User: An arginine near the end of my target, a regulatory protein from Nocardiopsaceae, meets an antibody Fv through a salt bridge, hydrogen bonds and packing. What surrounds it?

Target: MRSIPVDTSQMVFIAAGSPRPKVKDRQTGEIKYNADGSPMWQLKVLAQVEDNDAETLLVSFPATNAITARLGTPLTVQGLTAIPWETNGRHGVAFSASSIAPLDLRRAAE

Starting Fv: VH: QVQLVQSGAEVKKPGASVKVSCKGSGYTFTDAYIHWVRQAPGQRLEWIGEIRPYNGKTKYNQKFKGRVTLTVDISASTAYMELSSLRSEDTAVYYCARNARNLPPGWFDIWGQGTLVTVSS VL: DVVMTQSPLSLPVTPGEPASISCRSSQSFDELLAFFGLNWYLQKPGQSPQLLIYGVYNLFSGVPDRFSGSGSGTDFTLKISRVEAEDVGVYYCMQALQIPYTFGQGTKVEIK

This is the structural model for those sequences.
């Protein structure tokens, strides 16, 4: 499996929804866990690159507890990787991150 | 505290140039972009452009094409806006504003105090 | 250029009463993109503009909960549930989704 590091130094992120637990199997609802034992989550993220183009990404990440994020919450995304996949003639790119955390500008002036 | 401090008021004749400075303090200067916005008397706010201190890249409002130059001096934590070929309609208060790199454009969390530029014959 | 049109341009209010400011853009924004660059600023008398609301509805640091933002598409609204004397000034909506970034005309809120 190949994972490609994404340079996020020119990117901004906001939540395009609320985080949901990542499941191994939609039928059973069994939660996927990271190697360190943390639950895995998915969050739809609107990502903007320096040139004002924005795209929706579905990003998987480990977190002990659900992060507080909803539509419009600005985010810090660390360790973003792209994982190309191909299955049965379909293809795409999955995204994962080492961590996602909300930014709260109500306390930004310090 | 995080702040942007601008240079003082300027009085200029038509055809001249003006260079306004904006010094950032209380944060790592390369962690944010600097935008310039002006306000003529009784008029709405008008965006002039953006400069990214960490790489020097700029974006300009086409309205000012060829007349405005944005620069930075990273070692002095200072951004500059130079406006040339001044006209009376350039009389305005000129503001610098900060936009953190990790936030979308237009989220100006800190503003300078403004610099009045008066253009009169 | 995206034109931002505010209504009303002048809004005299009685303290304690609600206020509502409308902002209409000349172009429709994607449902999610507005959360990037649809913002509200307040310019109090004699002061620099200050960020009030970012990304449609998020309140900036120090902004009281009586302020709220909403909207989508071309229509956006700022509301003050109970106006106080310190709320006087000119309110601007602003789009930063398309260069050049543009502000509305401003809505002057004042105590009557």
């Amino acid at each position: 499996m190949r994972s490609i590091p994404v340079d996020t130094s020119q990117m901004v992120f906001i939540a395009a929804g609320s985080p949901r637990p990542k499941v191994k199997d939609r039928q059973t609802g069994e939660i996927k866990y990271n190697a360190d034992g943390s639950p895995m989550w998915q969050l739809k993220v609107l990502a903007q690159v320096e040139d004002n183009d924005a795209e929706t990404l579905l990003v998987s990440f480990p977190a002990t507890n659900a992060i507080t994020a909803r539509l419009g919450t600005p985010l810090t995304v660390q360790g973003l990787t792209a994982i190309p996949w191909e299955t049965n003639g379909r293809h795409g790119v999955a995204f994962s991150a080492s961590s996602i955390a909300p930014l709260d500008l109500r306390r930004a002036a310090e | 505290q995080v702040q942007l401090v601008q240079s003082g008021a300027e009085v200029k004749k038509p055809g001249a140039s003006v260079k306004v400075s904006c010094k950032g303090s209380g944060y790592t200067f390369t962690d944010a972009y600097i935008h310039w916005v002006r306000q003529a008397p009784g008029q709405r706010l008008e965006w002039i452009g953006e400069i990214r201190p960490y790489n020097g890249k700029t974006k300009y409002n086409q309205k000012f094409k060829g007349r405005v130059t944005l620069t930075v001096d990273i070692s002095a934590s200072t951004a500059y806006m130079e406006l040339s070929s001044l006209r009376s309609e350039d009389t305005a208060v000129y503001y610098c504003a900060r936009n953190a790199r990790n936030l979308p454009p237009g989220w100006f969390d800190i503003w300078g105090q403004g610099t009045l530029v008066t253009v009169s014959s | 250029d995206v034109v931002m049109t505010q209504s009303p341009l002048s809004l005299p209010v009685t303290p304690g009463e609600p206020a509502s400011i409308s902002c209409r853009s000349s172009q429709s924004f994607d449902e999610l993109l507005a959360f990037f660059g649809l913002n509200w600023y307040l310019q109090k008398p004699g002061q620099s503009p200050q960020l009030l609301i970012y990304g449609v509805y998020n309140l900036f640091s120090g902004v009281p909960d009586r302020f709220s933002g909403s909207g989508s598409g071309t229509d956006f609204t700022l509301k003050i549930s109970r106006v106080e004397a310190e709320d006087v000034g000119v309110y601007y909506c602003m789009q930063a989704l398309q260069i050049p970034y543009t502000f509305g005309q401003g809505t002057k809120v004042e105590i009557k």

Expert: That is R106, which the light chain holds along with neighboring L105. CDR-L1 and CDR-H3 cover a hydrophobic patch including V12, I14, L46, L71 and P74, while CDR-H2 reaches polar Q10 and E50. Target residues have no prefix, H: and L: mark the antibody's heavy and light chains, and numbering is sequential along each chain. All structures and binding outcomes here are computed predictions, with no experimental measurement behind them.

User: What does H:W107->L do?

Expert: H:W107, in CDR-H3, rests against P74 and L105. Predicted binding is unchanged, so the start remains the running best. Leucine only grazes L105, and L:N58 gains a hydrogen bond to the G72 backbone. The large ring appears dispensable.

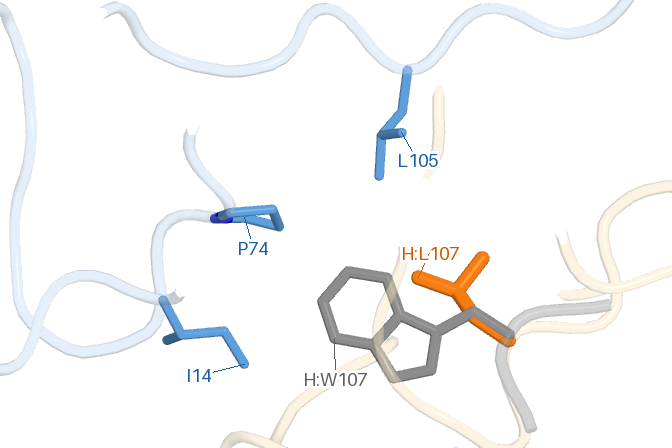
H:W107->L near I14, P74 and L105, with the old side chain gray, the new one orange and target residues blue. Here and below, any dashes link polar atoms that lie close in one sampled model; the discussion ignores those that don't recur across predictions.

User: And L:Y57->S?

Expert: This CDR-L2 tyrosine lies against R70 and hydrogen-bonds to the L71 backbone. The mutant ranks about the same and is set aside. Serine hardly reaches R70, and L:L59 and L:S61 lose contacts around L105 and R106. The contacts don't explain why these losses cost so little.

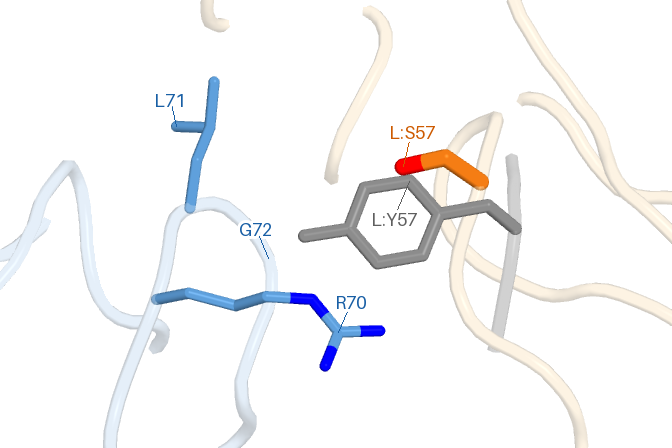
L:Y57->S beside R70, L71 and G72.

User: What about L:L59->Q?

Expert: L:L59, also in CDR-L2, leans on R106. The modelled interaction holds steady, and the swap is not kept. Glutamine preserves the packing and adds a hydrogen bond to R106, which may only replace bonds to water.

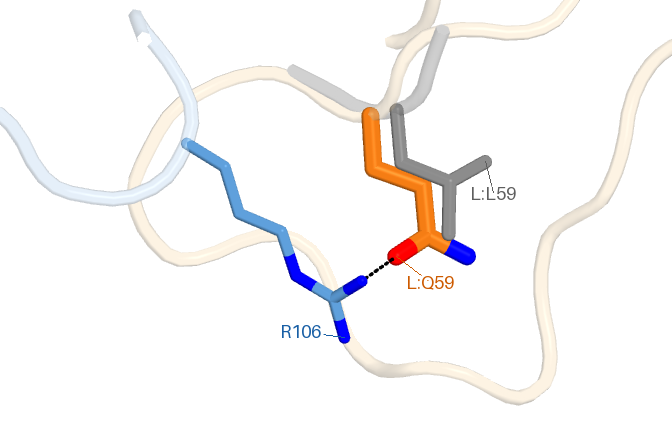
L:L59->Q next to R106.

User: How does L:F36->M fare?

Expert: L:F36, in CDR-L1, covers the strand residues V12, I14, L46 and Q48. This mutant ranks better and becomes the running best. Methionine retains L46 and Q48, while H:W107 now reaches I14. A flexible hydrophobic chain probably fits here more easily than a rigid ring.

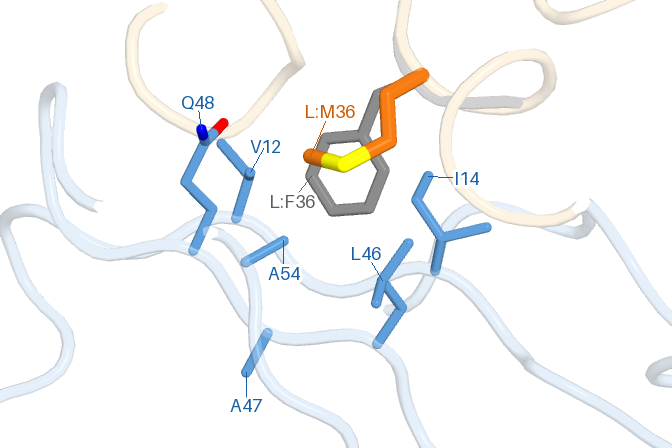
L:F36->M among V12, I14, L46 and Q48.

User: What happens with H:G26->L + L:F35->Y?

Expert: H:G26, in CDR-H1, has no lasting target contact, and L:F35, in CDR-L1, sits on L71 and G72. Predicted binding is unchanged, so neither swap is carried forward. The leucine stays off the target and tyrosine touches the same residues as phenylalanine, suggesting that its hydroxyl adds little.

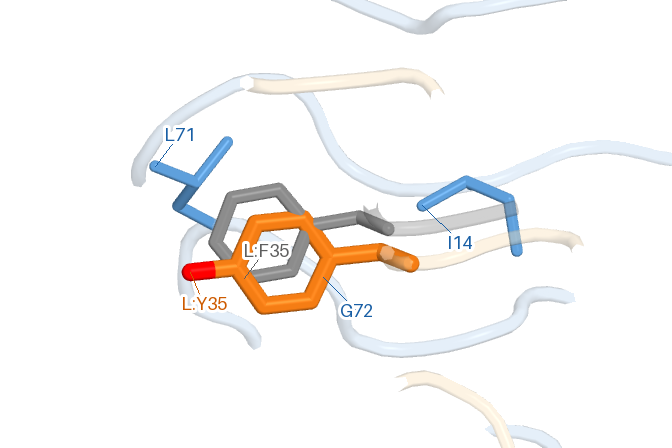
L:F35->Y beside I14, L71 and G72.

User: And H:Y54->G + H:L103->V?

Expert: H:Y54, in CDR-H2, touches and hydrogen-bonds to Q10, while H:L103, in CDR-H3, meets the target's L103 and L105. The pair ranks level with the running best, which stays. Glycine gives up Q10, and valine keeps the leucine's partners. The Q10 contact may be worth little, though the swaps could offset each other.

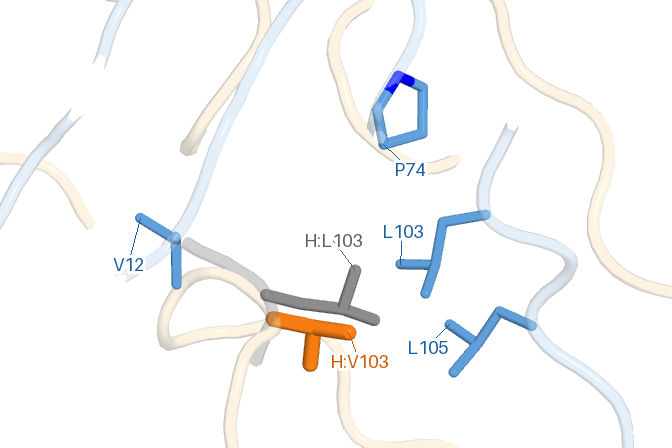
H:L103->V near the target's P74, L103 and L105.

User: What about H:W107->L + L:F35->L?

Expert: In the running best, H:W107 touches I14 and P74, and L:F35 touches L71 and G72. The modelled interaction gets stronger, and both swaps are kept. H:L107 makes no stable contact, but L:L35 holds L71 and G72 and adds I14. L:M36 also reaches I14, and H:L103 and H:P104 settle against P74, although H:Y54 loses Q10 and L:Y57 loses its bond to L71. Smaller side chains may let the loops sit closer. Since H:W107->L alone is neutral in the starting design, L:F35->L or the combination is the likelier cause.

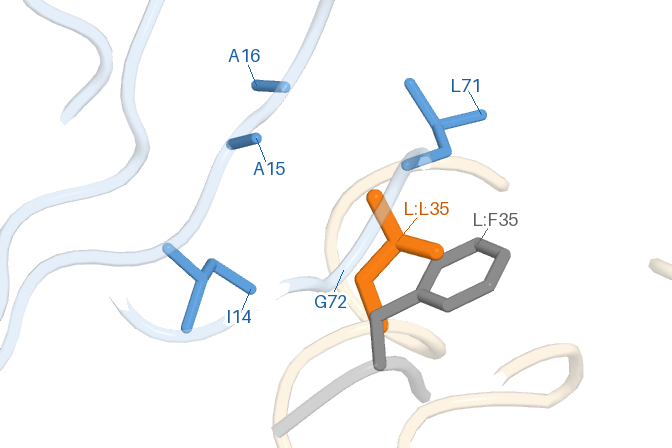
L:F35->L among I14, A16, L71 and G72.

User: What does L:F60->Y do?

Expert: L:F60, in CDR-L2, rests on L105. Predicted binding stays about the same, and phenylalanine is retained. Tyrosine only brushes L105, while H:Y54 regains Q10. Close packing by this ring seems unnecessary.

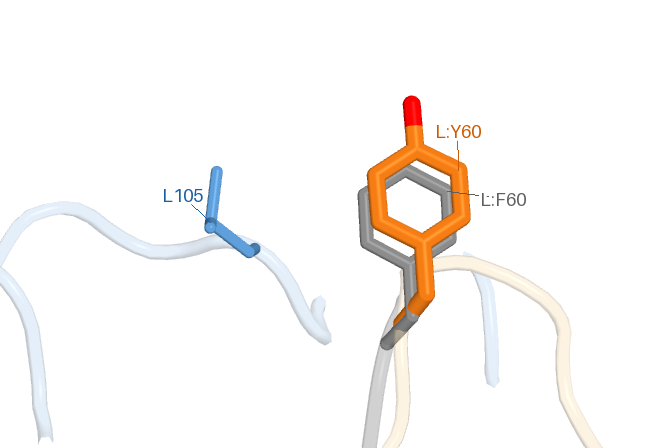
L:F60->Y next to L105.

User: And L:L35->W?

Expert: L:L35 contacts I14, L71 and G72. The mutant ranks far worse and is dropped. Tryptophan keeps L71 and G72 but trades I14 for A16. CDR-H3 gains contacts with S9 and Q10, while H:L103 loses P74. The bulky ring probably disturbs how both loops sit on the hydrophobic patch.

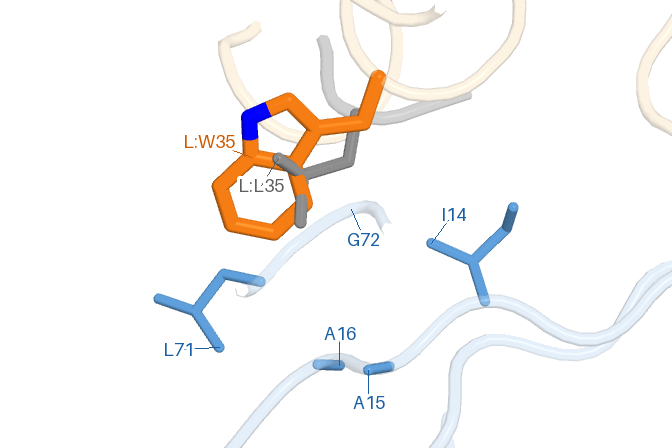
L:L35->W among I14, A16, L71 and G72.

User: How does L:N58->L fare?

Expert: L:N58, in CDR-L2, hydrogen-bonds to the L71 backbone. Predicted binding is improved, making this the running best. Leucine lies against R70 and G72, and L:Y57 also meets R70. H:Y54 bonds to Q10 and H:R101 to the S9 backbone, while L:M36 loses Q48. Arginine has a long nonpolar stem, so packing along this loop may be worth more than the old hydrogen bond.

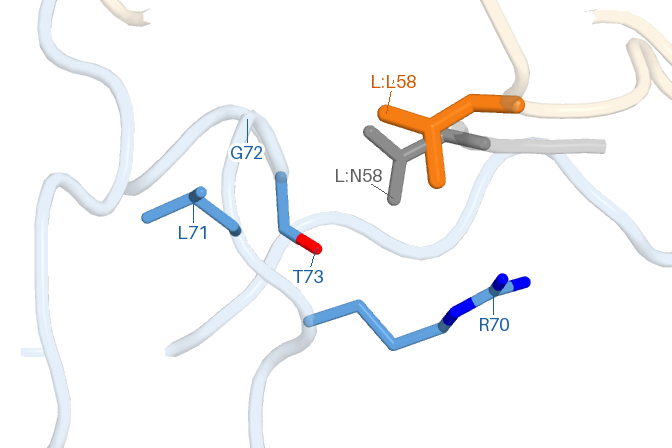
L:N58->L along R70, L71, G72 and T73.

User: What happens with H:R52->M + L:L58->W?

Expert: H:R52, in CDR-H2, now forms a salt bridge with D51, and L:L58 touches R70 and G72. The modelled interaction gets much weaker, so neither swap stays. Methionine loses hold of the target. Tryptophan spans R70 to G72 and bonds to the L71 backbone, while L:Y57 loses its contacts there. CDR-L1 gains some packing, and H:Y54 loses its bond to Q10. The missing charge, crowding by tryptophan, or both could be responsible.

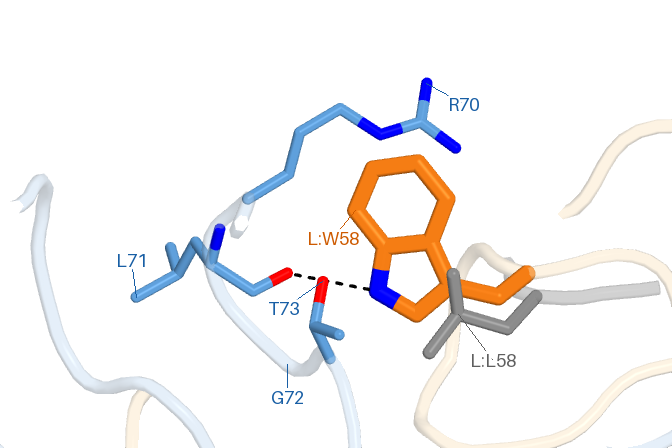
L:L58->W along R70, L71, G72 and T73.

User: What about H:L107->W?

Expert: H:L107 touches L105 in the running best. Restoring tryptophan leaves predicted binding unchanged, so leucine stays. The ring also meets L105, but L:Y54 and L:F60 lose that contact. H:Y33 gains a bond to Q10 as H:R101 loses its bond to S9. This position seems to accept either hydrophobic residue.

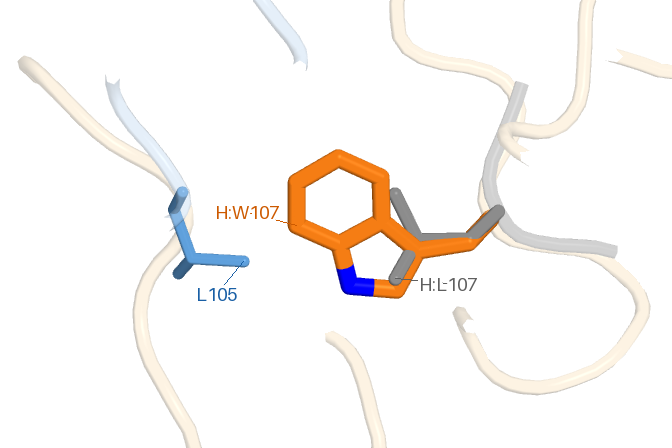
H:L107->W next to L105.

User: And L:L35->N?

Expert: Here L:L35 sits against L71 and G72. Predicted binding is sharply reduced, and the swap is discarded. Asparagine touches only G72, though L:L32 picks up L46. It is close to leucine in size, so the likely problem is a polar amide facing a nonpolar surface.

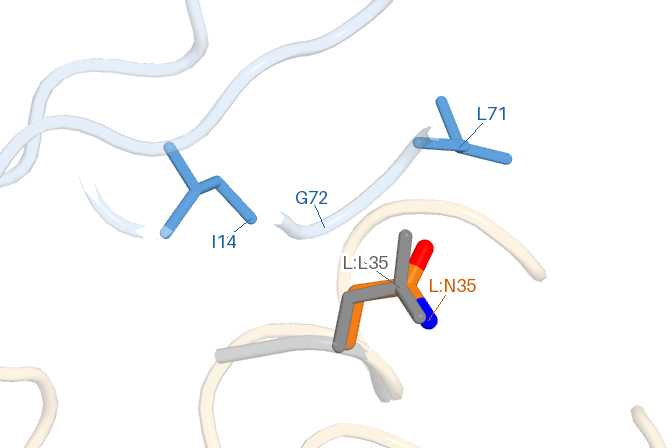
L:L35->N beside I14, L71 and G72.

User: What does H:Y54->D do?

Expert: H:Y54 lies against Q10 and hydrogen-bonds to it. The mutant ranks about the same, leaving the running best in place. Aspartate has no persistent contact, and the salt bridge from H:R52 to D51 disappears. Together with the glycine mutant, this suggests that the Q10 contact is optional.

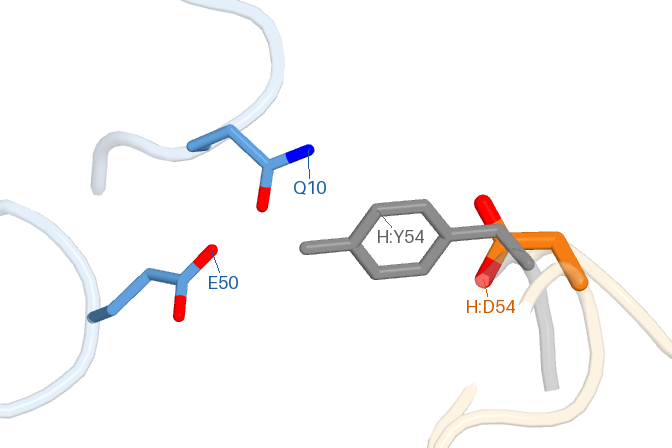
H:Y54->D near Q10 and E50.

User: How does H:P104->V fare?

Expert: H:P104, in CDR-H3, nestles against V12 and P74. This mutant ranks far worse, so proline stays. Valine only skims V12 and I14, and H:K57 loses its salt bridge with E50, although L:M36 regains Q48. Proline restricts the backbone and probably holds the loop in a shape that fits.

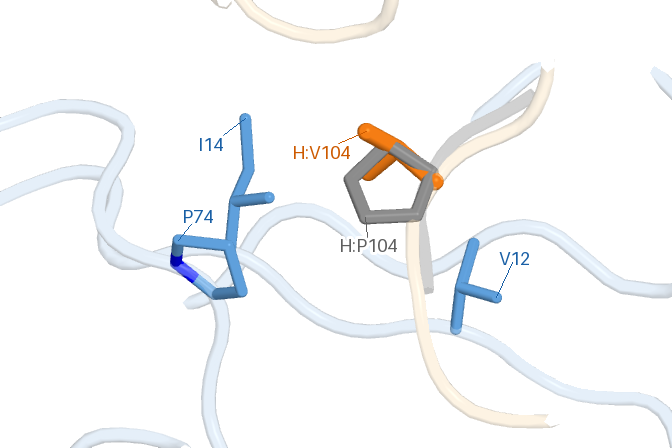
H:P104->V near V12, I14 and P74.

User: Which design is best overall?

Expert: The one carrying H:W107->L + L:F35->L + L:F36->M + L:N58->L. It ranks far better than the start, and its interface is predicted with confidence.

Final Fv: VH: QVQLVQSGAEVKKPGASVKVSCKGSGYTFTDAYIHWVRQAPGQRLEWIGEIRPYNGKTKYNQKFKGRVTLTVDISASTAYMELSSLRSEDTAVYYCARNARNLPPGLFDIWGQGTLVTVSS VL: DVVMTQSPLSLPVTPGEPASISCRSSQSFDELLALMGLNWYLQKPGQSPQLLIYGVYLLFSGVPDRFSGSGSGTDFTLKISRVEAEDVGVYYCMQALQIPYTFGQGTKVEIK

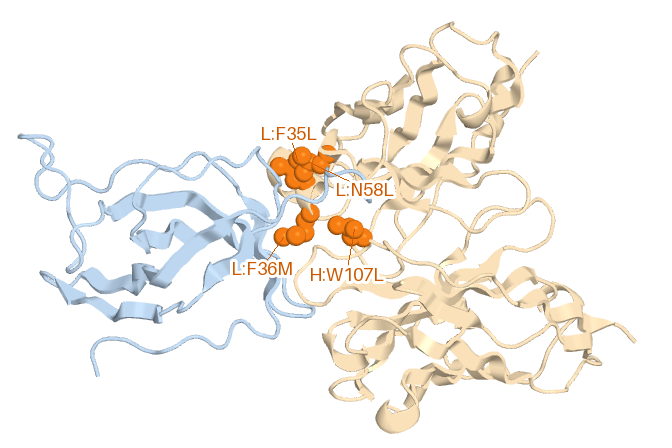
The whole final complex, with the target pale blue, the binder pale orange and side chains that differ from the start as orange spheres.

User: So what does this target want from a binder?

Expert: The predictions favor medium-sized hydrophobic side chains over the central patch and adjoining loop: L:M36 against I14 and L46, L:L35 against L71 and G72, and L:L58 along R70 and G72. They also favor keeping the rigid H:P104 against V12 and P74.

Around that core, H:R52, H:K57 and H:K59 offer positive charges to E50 and D51. L:D65 pairs with R106, L:S61 bonds to the L105 backbone, and nonpolar side chains surround L105. Most of these contacts are never changed alone, so their worth is uncertain. There appears to be more freedom at H:54, H:107, L:57, L:59 and L:60.

The predictions argue against tryptophan or asparagine at L:35, valine at H:104, and methionine at H:52 combined with tryptophan at L:58. Overall, they favor a close nonpolar fit over extra bulk or an added hydrogen bond.